Student: The target is the molecular chaperone TorD: MNPYRYFSLVFSYPTGDMLRQIGDLSGIDAPVRSQAALSGLPLEDAQAEYTRLFISAYPAVLCPPYESYYREGLLYGNSSVESAEWYRRRGLDFTFEGEPADHLSVELEFLALTGDRAFLNKLGQWVYKFTERVKGNSKLYGVCAEELENFLVIELCRTDAVVT

The starting minibinder is: SEEEREIREEIRRLLEEVLRRRYERRGHSHLKSSSEVAEDSEEDRKMREALRDFYRFMYGGAGGDFSSEEALEKLRERMERVKEYLRRQ

How does it sit?

Tutor: Its first helix lies along target Tyr13, Thr51, Ile55 and Phe96. A loop leads into a short strand that pairs with the target's backbone at Asp93, while binder Leu31 nestles among hydrophobic target side chains. The second helix brings binder Tyr55 and Tyr59 against target Leu75 and its surroundings. All structures and effects of replacements here are computed, not measured. Each design is compared with the template, the best one so far.

Student: What does K32Q do, in the binder's short strand?

Tutor: It is predicted to be deleterious. Like lysine, glutamine pairs through its backbone with target Asp93 and rests against Thr95. Losing a positive charge near that aspartate may matter, but the local contacts are unchanged and offer no explanation.

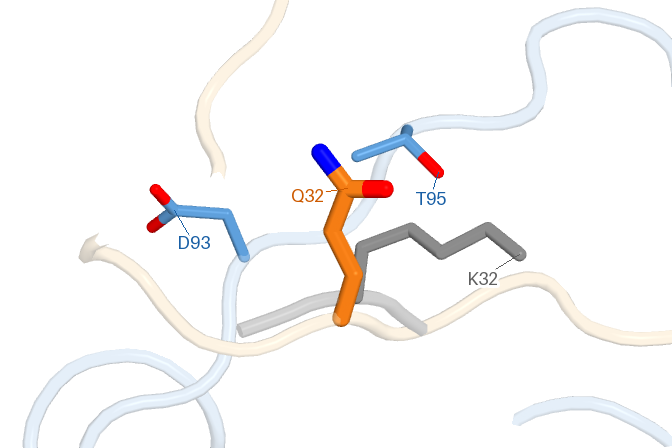
K32Q beside target Asp93 and Thr95, with the old side chain gray, the new one orange and target residues blue. These views use one predicted model apiece and draw its polar contacts as dashes; only those that persist from model to model count as bonds in the text.

Student: And Y23W, in the first helix?

Tutor: The prediction is neutral, so tyrosine stays. It lies against target Ser12, Tyr13 and Phe96, whereas tryptophan keeps Ser12 and shifts toward Leu9, Thr15 and Met18. The larger ring seems to trade one patch of surface for another of similar value.

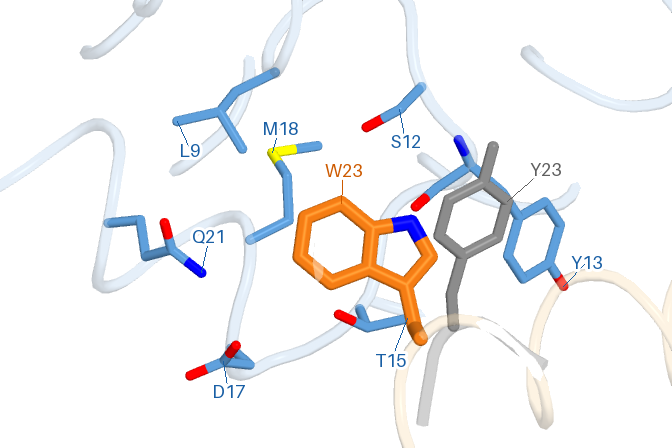
Y23W with target Leu9, Ser12, Tyr13, Thr15 and Met18.

Student: What about R12K/K32T, in the first helix and the strand?

Tutor: Together they are predicted to be deleterious. Binder Lys12 touches target Thr51 and Ser56 as arginine does, and Thr32 preserves the strand pairing. Binder Glu16 and Arg56 lose contact with target Tyr13 and Tyr76, respectively, but neither replacement can be singled out as the cause.

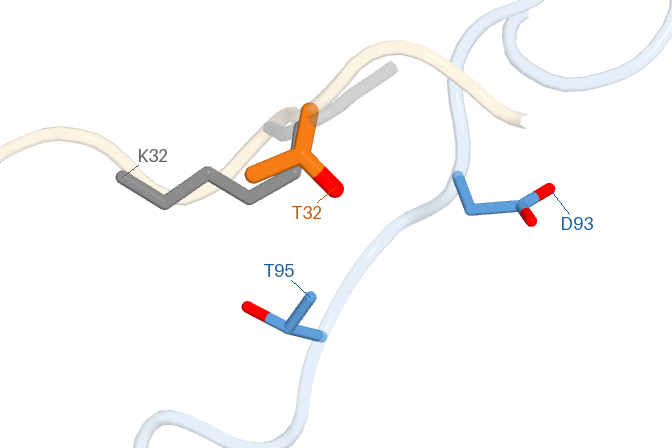
K32T with target Asp93 and Thr95.

Student: How does H30A fare, in the loop before the strand?

Tutor: It is predicted to be beneficial, and becomes the template. Alanine gives up histidine's side-chain hydrogen bond to target Glu109, yet keeps the backbone bonds to Thr95 and Glu109 and still touches Phe94, Phe96 and Val106. Binder Arg22 gains a salt bridge to target Glu99, and binder Arg26 a hydrogen bond to the target's Thr95 backbone. A methyl group may fit this largely hydrophobic spot more easily than a polar ring.

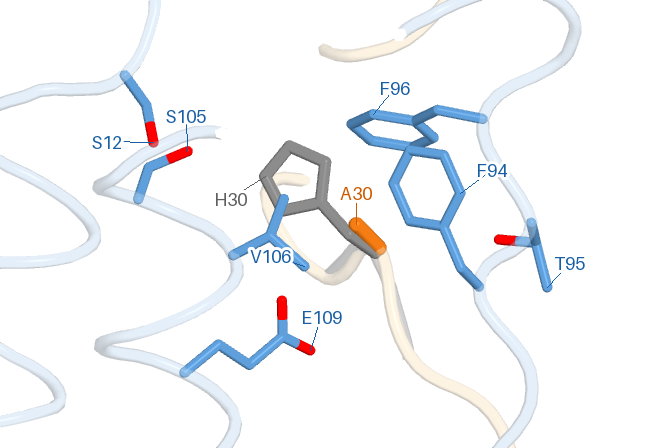
H30A among target Phe94, Thr95, Phe96, Val106 and Glu109.

Student: What happens with R12D in the first helix?

Tutor: The predicted effect is deleterious. Aspartate still touches target Thr51 and Ser56, and even adds a hydrogen bond to Ser56. Perhaps arginine's reach or positive charge is worth more than that bond, though the contacts don't settle it.

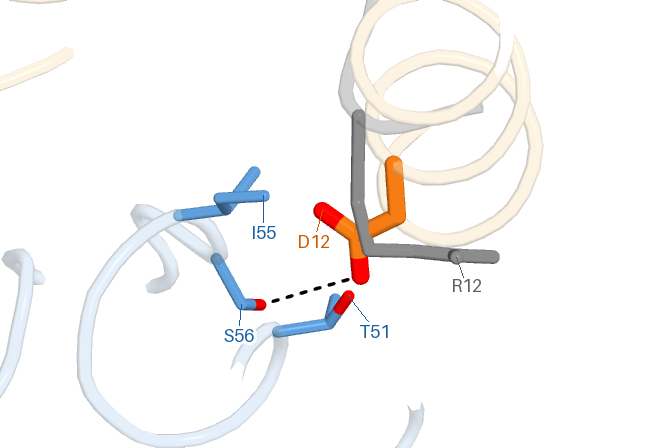
R12D with target Thr51, Ile55 and Ser56.

Student: And Y23K, further along that helix?

Tutor: Strongly deleterious, by the prediction. Tyrosine sits against target Ser12, Tyr13 and Phe96, but lysine only grazes Ser12, Tyr13 and Thr15. The new bonds from binder Arg22 and Arg26 disappear too. Since tryptophan is tolerated, the site probably wants nonpolar bulk, which a flexible, charged side chain supplies poorly.

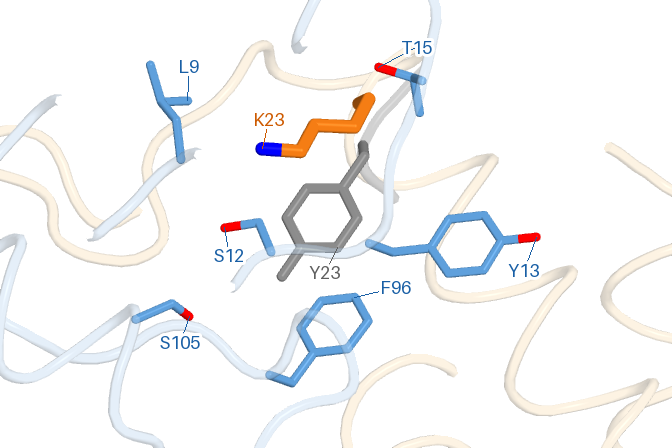
Y23K with target Ser12, Tyr13, Thr15 and Phe96.

Student: What about L19F/R56Q, in the first and second helices?

Tutor: This design is predicted to be strongly deleterious. Binder Phe19 keeps leucine's contacts with target Tyr13 and Ile55 and reaches Glu99. Gln56 loses arginine's hold on target Tyr76, and the backbone bond between binder Gly60 and target Leu75 goes. Crowding by the ring or loosening of the second helix could each be responsible.

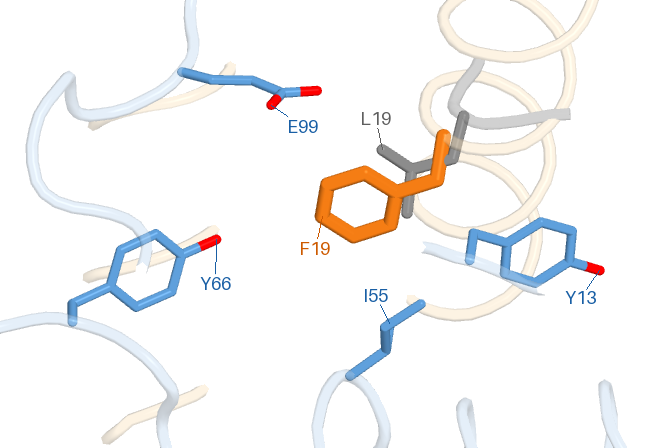
L19F with target Tyr13, Ile55, Tyr66 and Glu99.

Student: How about R8Y/H28Y, in the first helix and the following loop?

Tutor: The pair is predicted to be deleterious. Binder Tyr8 keeps arginine's hydrogen bond to the target's Ala57 backbone and spreads over Ser56 to Tyr58. Tyr28 retains histidine's contacts, including target Leu9, Ser12 and Met18, and adds bonds to the backbone of Tyr13 and Thr15. However, binder Leu15 and Leu19 lose target Ile55 and Tyr13, respectively, so the local gains may cost packing along the helix.

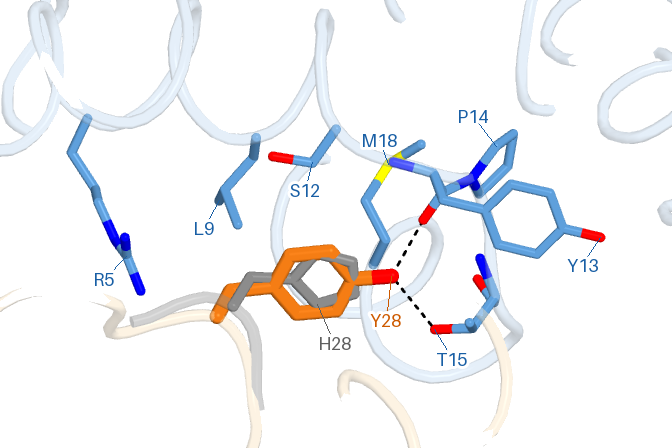
H28Y with target Arg5, Leu9, Ser12, Tyr13, Thr15 and Met18.

Student: And V37I/L51N, in the loop after the strand and in the second helix?

Tutor: That comes out neutral in the prediction, and is not carried forward. Binder Val37 only brushes target Asp93, and isoleucine has no lasting contact. Asn51 touches target Gly98 as leucine does and adds a hydrogen bond to the Glu97 backbone. Gains and losses along the first helix may cancel out.

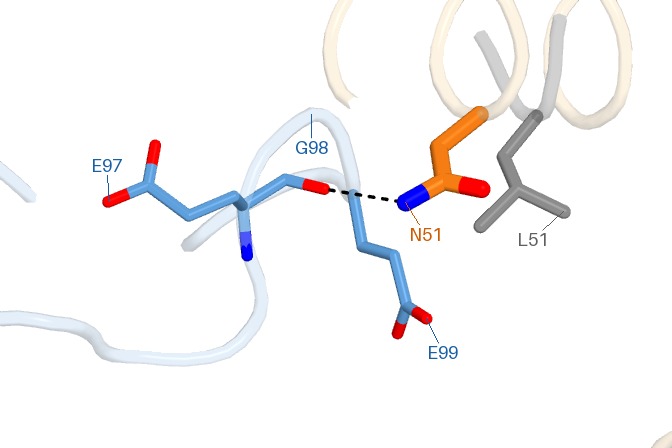
L51N with target Glu97, Gly98 and Glu99.

Student: What does R5L/L51E do, near the binder's N-terminus and in the second helix?

Tutor: A strongly deleterious effect is predicted. Binder Arg5 has only a faint contact with target Tyr58, which leucine loses. Glu51 hydrogen bonds to the target's Gly98 backbone, but puts a negative charge near Glu97 and Glu99. Repulsion is plausible, given that uncharged asparagine is tolerated, although the leucine could also contribute.

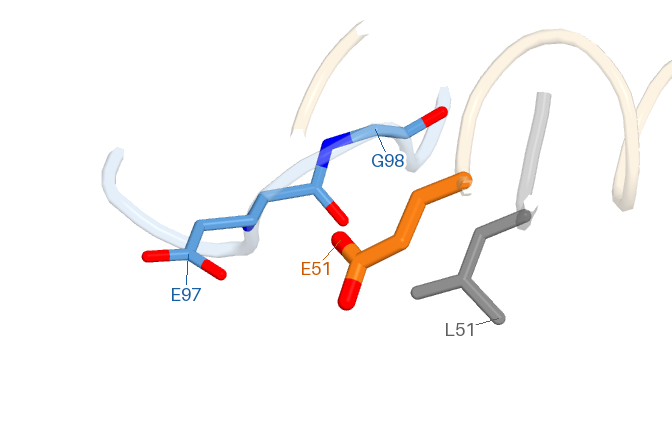
L51E with target Glu97 and Gly98.

Student: What about K32H in the strand?

Tutor: It is predicted to be strongly deleterious. Histidine keeps the pairing with target Asp93 and adds a hydrogen bond to Thr95. But binder Arg22 loses its bonds to target Glu97 and Glu99, and binder Ala30 loses target Phe96. The ring may unsettle the neighbouring interface, and like glutamine and threonine it lacks lysine's dependable positive charge.

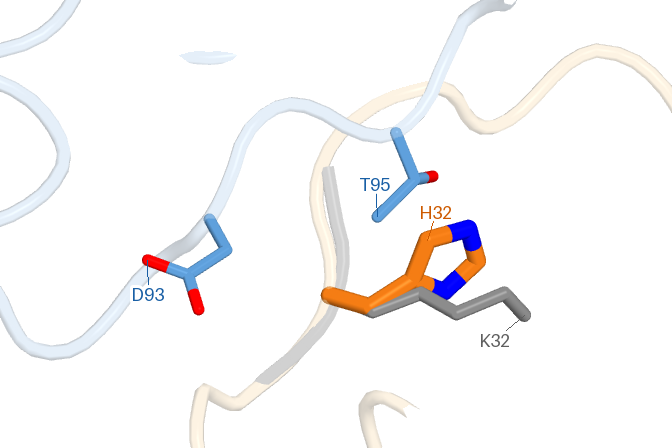
K32H with target Asp93 and Thr95.

Student: And H28Y/S33P, in the loop and the strand?

Tutor: The combination is predicted to be beneficial, and is the new template. Binder Tyr28 again covers target Leu9, Ser12 and Met18, with its added backbone bonds to Tyr13 and Thr15. Pro33, like serine, hardly meets target Gly91 and Leu92, though it might stiffen the strand's end. Binder Glu16 also gains a hydrogen bond to target Tyr13. Neither replacement appears alone, so the credit belongs to the pair.

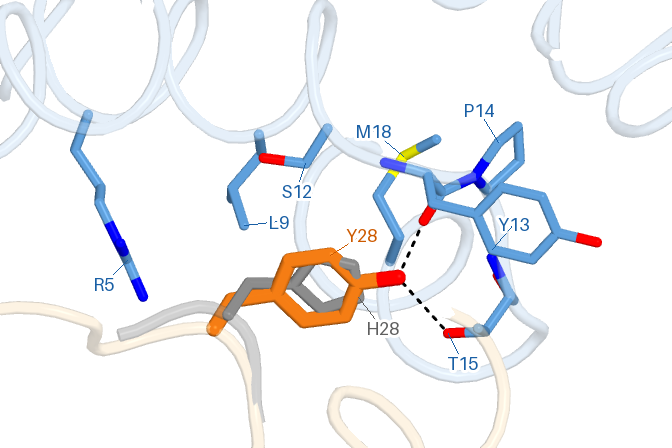
H28Y with target Leu9, Ser12, Tyr13, Pro14, Thr15 and Met18.

Student: How does R48A/M58Q fare, with both in the second helix?

Tutor: The prediction is beneficial, and the template takes on both. Binder Ala48 still touches target Glu97 but gives up arginine's contact with Gly98. Methionine at 58 rests on target Ser56 and Ala57; glutamine keeps Ala57 and hydrogen bonds to the Ile55 backbone. An amide may suit that exposed backbone better, but its share cannot be separated from the alanine's.

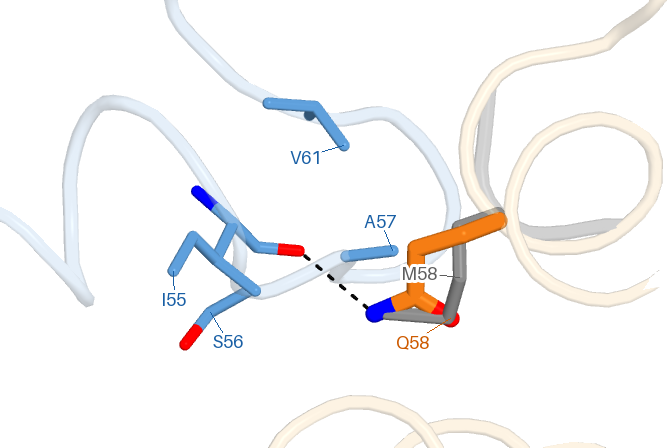
M58Q with target Ile55, Ser56, Ala57 and Val61.

Student: What about R8Y by itself, in the first helix?

Tutor: Alone, it is predicted to be deleterious. Arginine here touches target Ala57 and Pro59, and tyrosine adds Ser56, Tyr58 and a backbone hydrogen bond. Yet binder Arg12 loses target Ile55, while binder Glu16 and Leu19 lose packing against target Tyr13. The ring may nudge the helix out of place, which suggests it also burdens the R8Y/H28Y design.

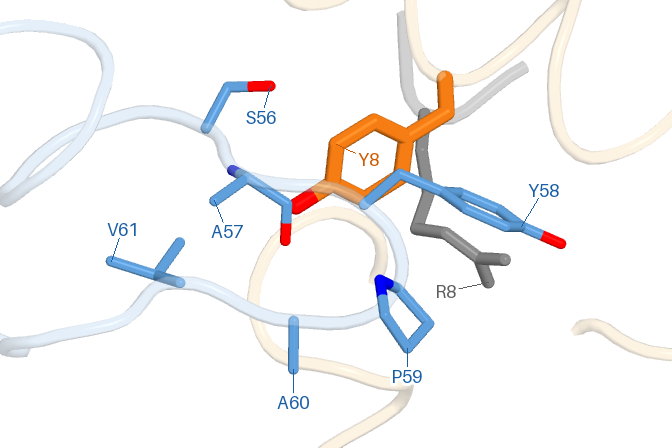
R8Y with target Ser56, Ala57, Tyr58 and Pro59.

Student: And R12D/K32R, in the first helix and the strand?

Tutor: Deleterious is the predicted result. Binder Asp12 hydrogen bonds to target Ser56 but loses arginine's contacts with Thr51 and Ile55. Arg32 keeps lysine's charge and its contacts with target Asp93 and Thr95. Because R12D is unfavorable alone, it could account for this result, leaving the effect of Arg32 uncertain.

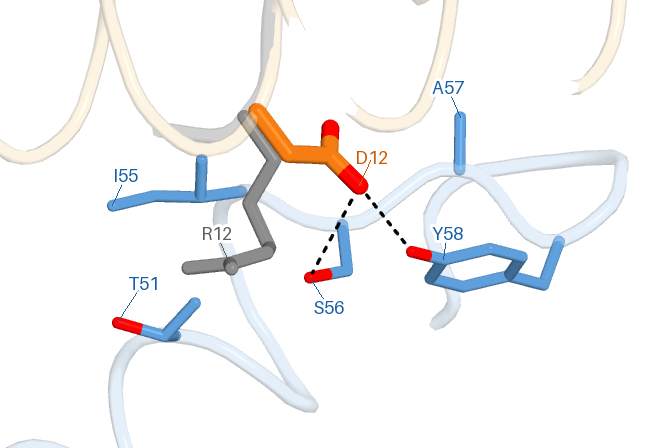
R12D with target Thr51, Ile55, Ser56 and Ala57.

Student: What does Y23I/E73R do, in the first and third helices?

Tutor: It is predicted to be neutral, so the template stands. Binder Ile23 keeps target Tyr13 and trades Ser12 and Phe96 for Thr15. Position 73 has no persistent target contact with either side chain. This suggests that position 23 needs hydrophobic bulk but can do without a ring.

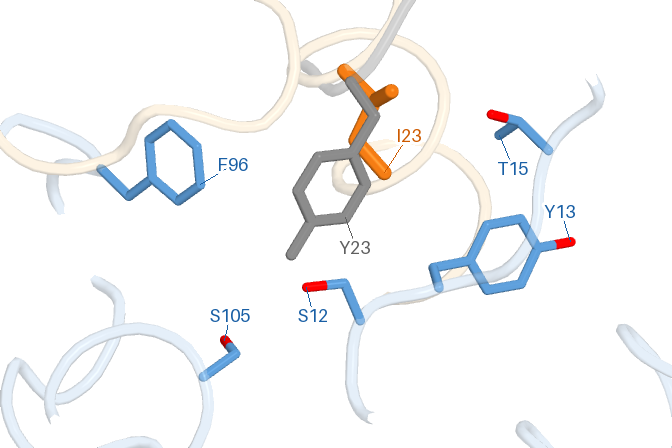
Y23I with target Ser12, Tyr13, Thr15 and Phe96.

Student: Which design is best overall?

Tutor: The one carrying H28Y/H30A/S33P/R48A/M58Q. Its interface is confidently modelled, and its predicted improvement over the start is large: SEEEREIREEIRRLLEEVLRRRYERRGYSALKPSSEVAEDSEEDRKMAEALRDFYRFQYGGAGGDFSSEEALEKLRERMERVKEYLRRQ

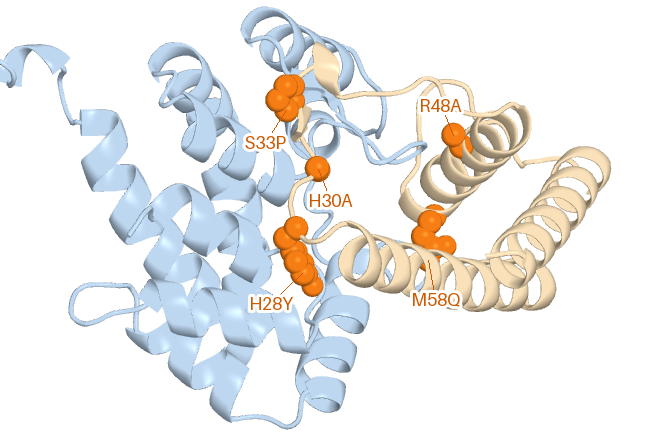
The whole final complex, with the target pale blue, the binder pale orange and side chains that differ from the start as orange spheres.

Student: So what does this target want from a binder?

Tutor: The predictions favor a loop and strand bonded to the target's backbone from Gly91 to Thr95, with a small alanine at binder position 30 and lysine at 32. Binder Leu31 sits among target Tyr87, Phe94, Val106, Phe110 and Leu113, while binder Tyr55 and Tyr59 flank target Leu75. These look like anchors, though none is varied here.

In the first helix, they favor arginine at 8 and 12 and hydrophobic bulk at 23, with binder Arg22 and Arg26 meeting target Glu99 and Glu97. Binder Tyr28 with Pro33, and Ala48 with Gln58, are favored as pairs.

They argue against tyrosine at binder position 8, aspartate at 12, lysine at 23, and glutamine or histidine at 32, as well as L19F/R56Q and R5L/L51E. Above all, an extra hydrogen bond or larger ring is no predicted gain if contacts elsewhere come loose.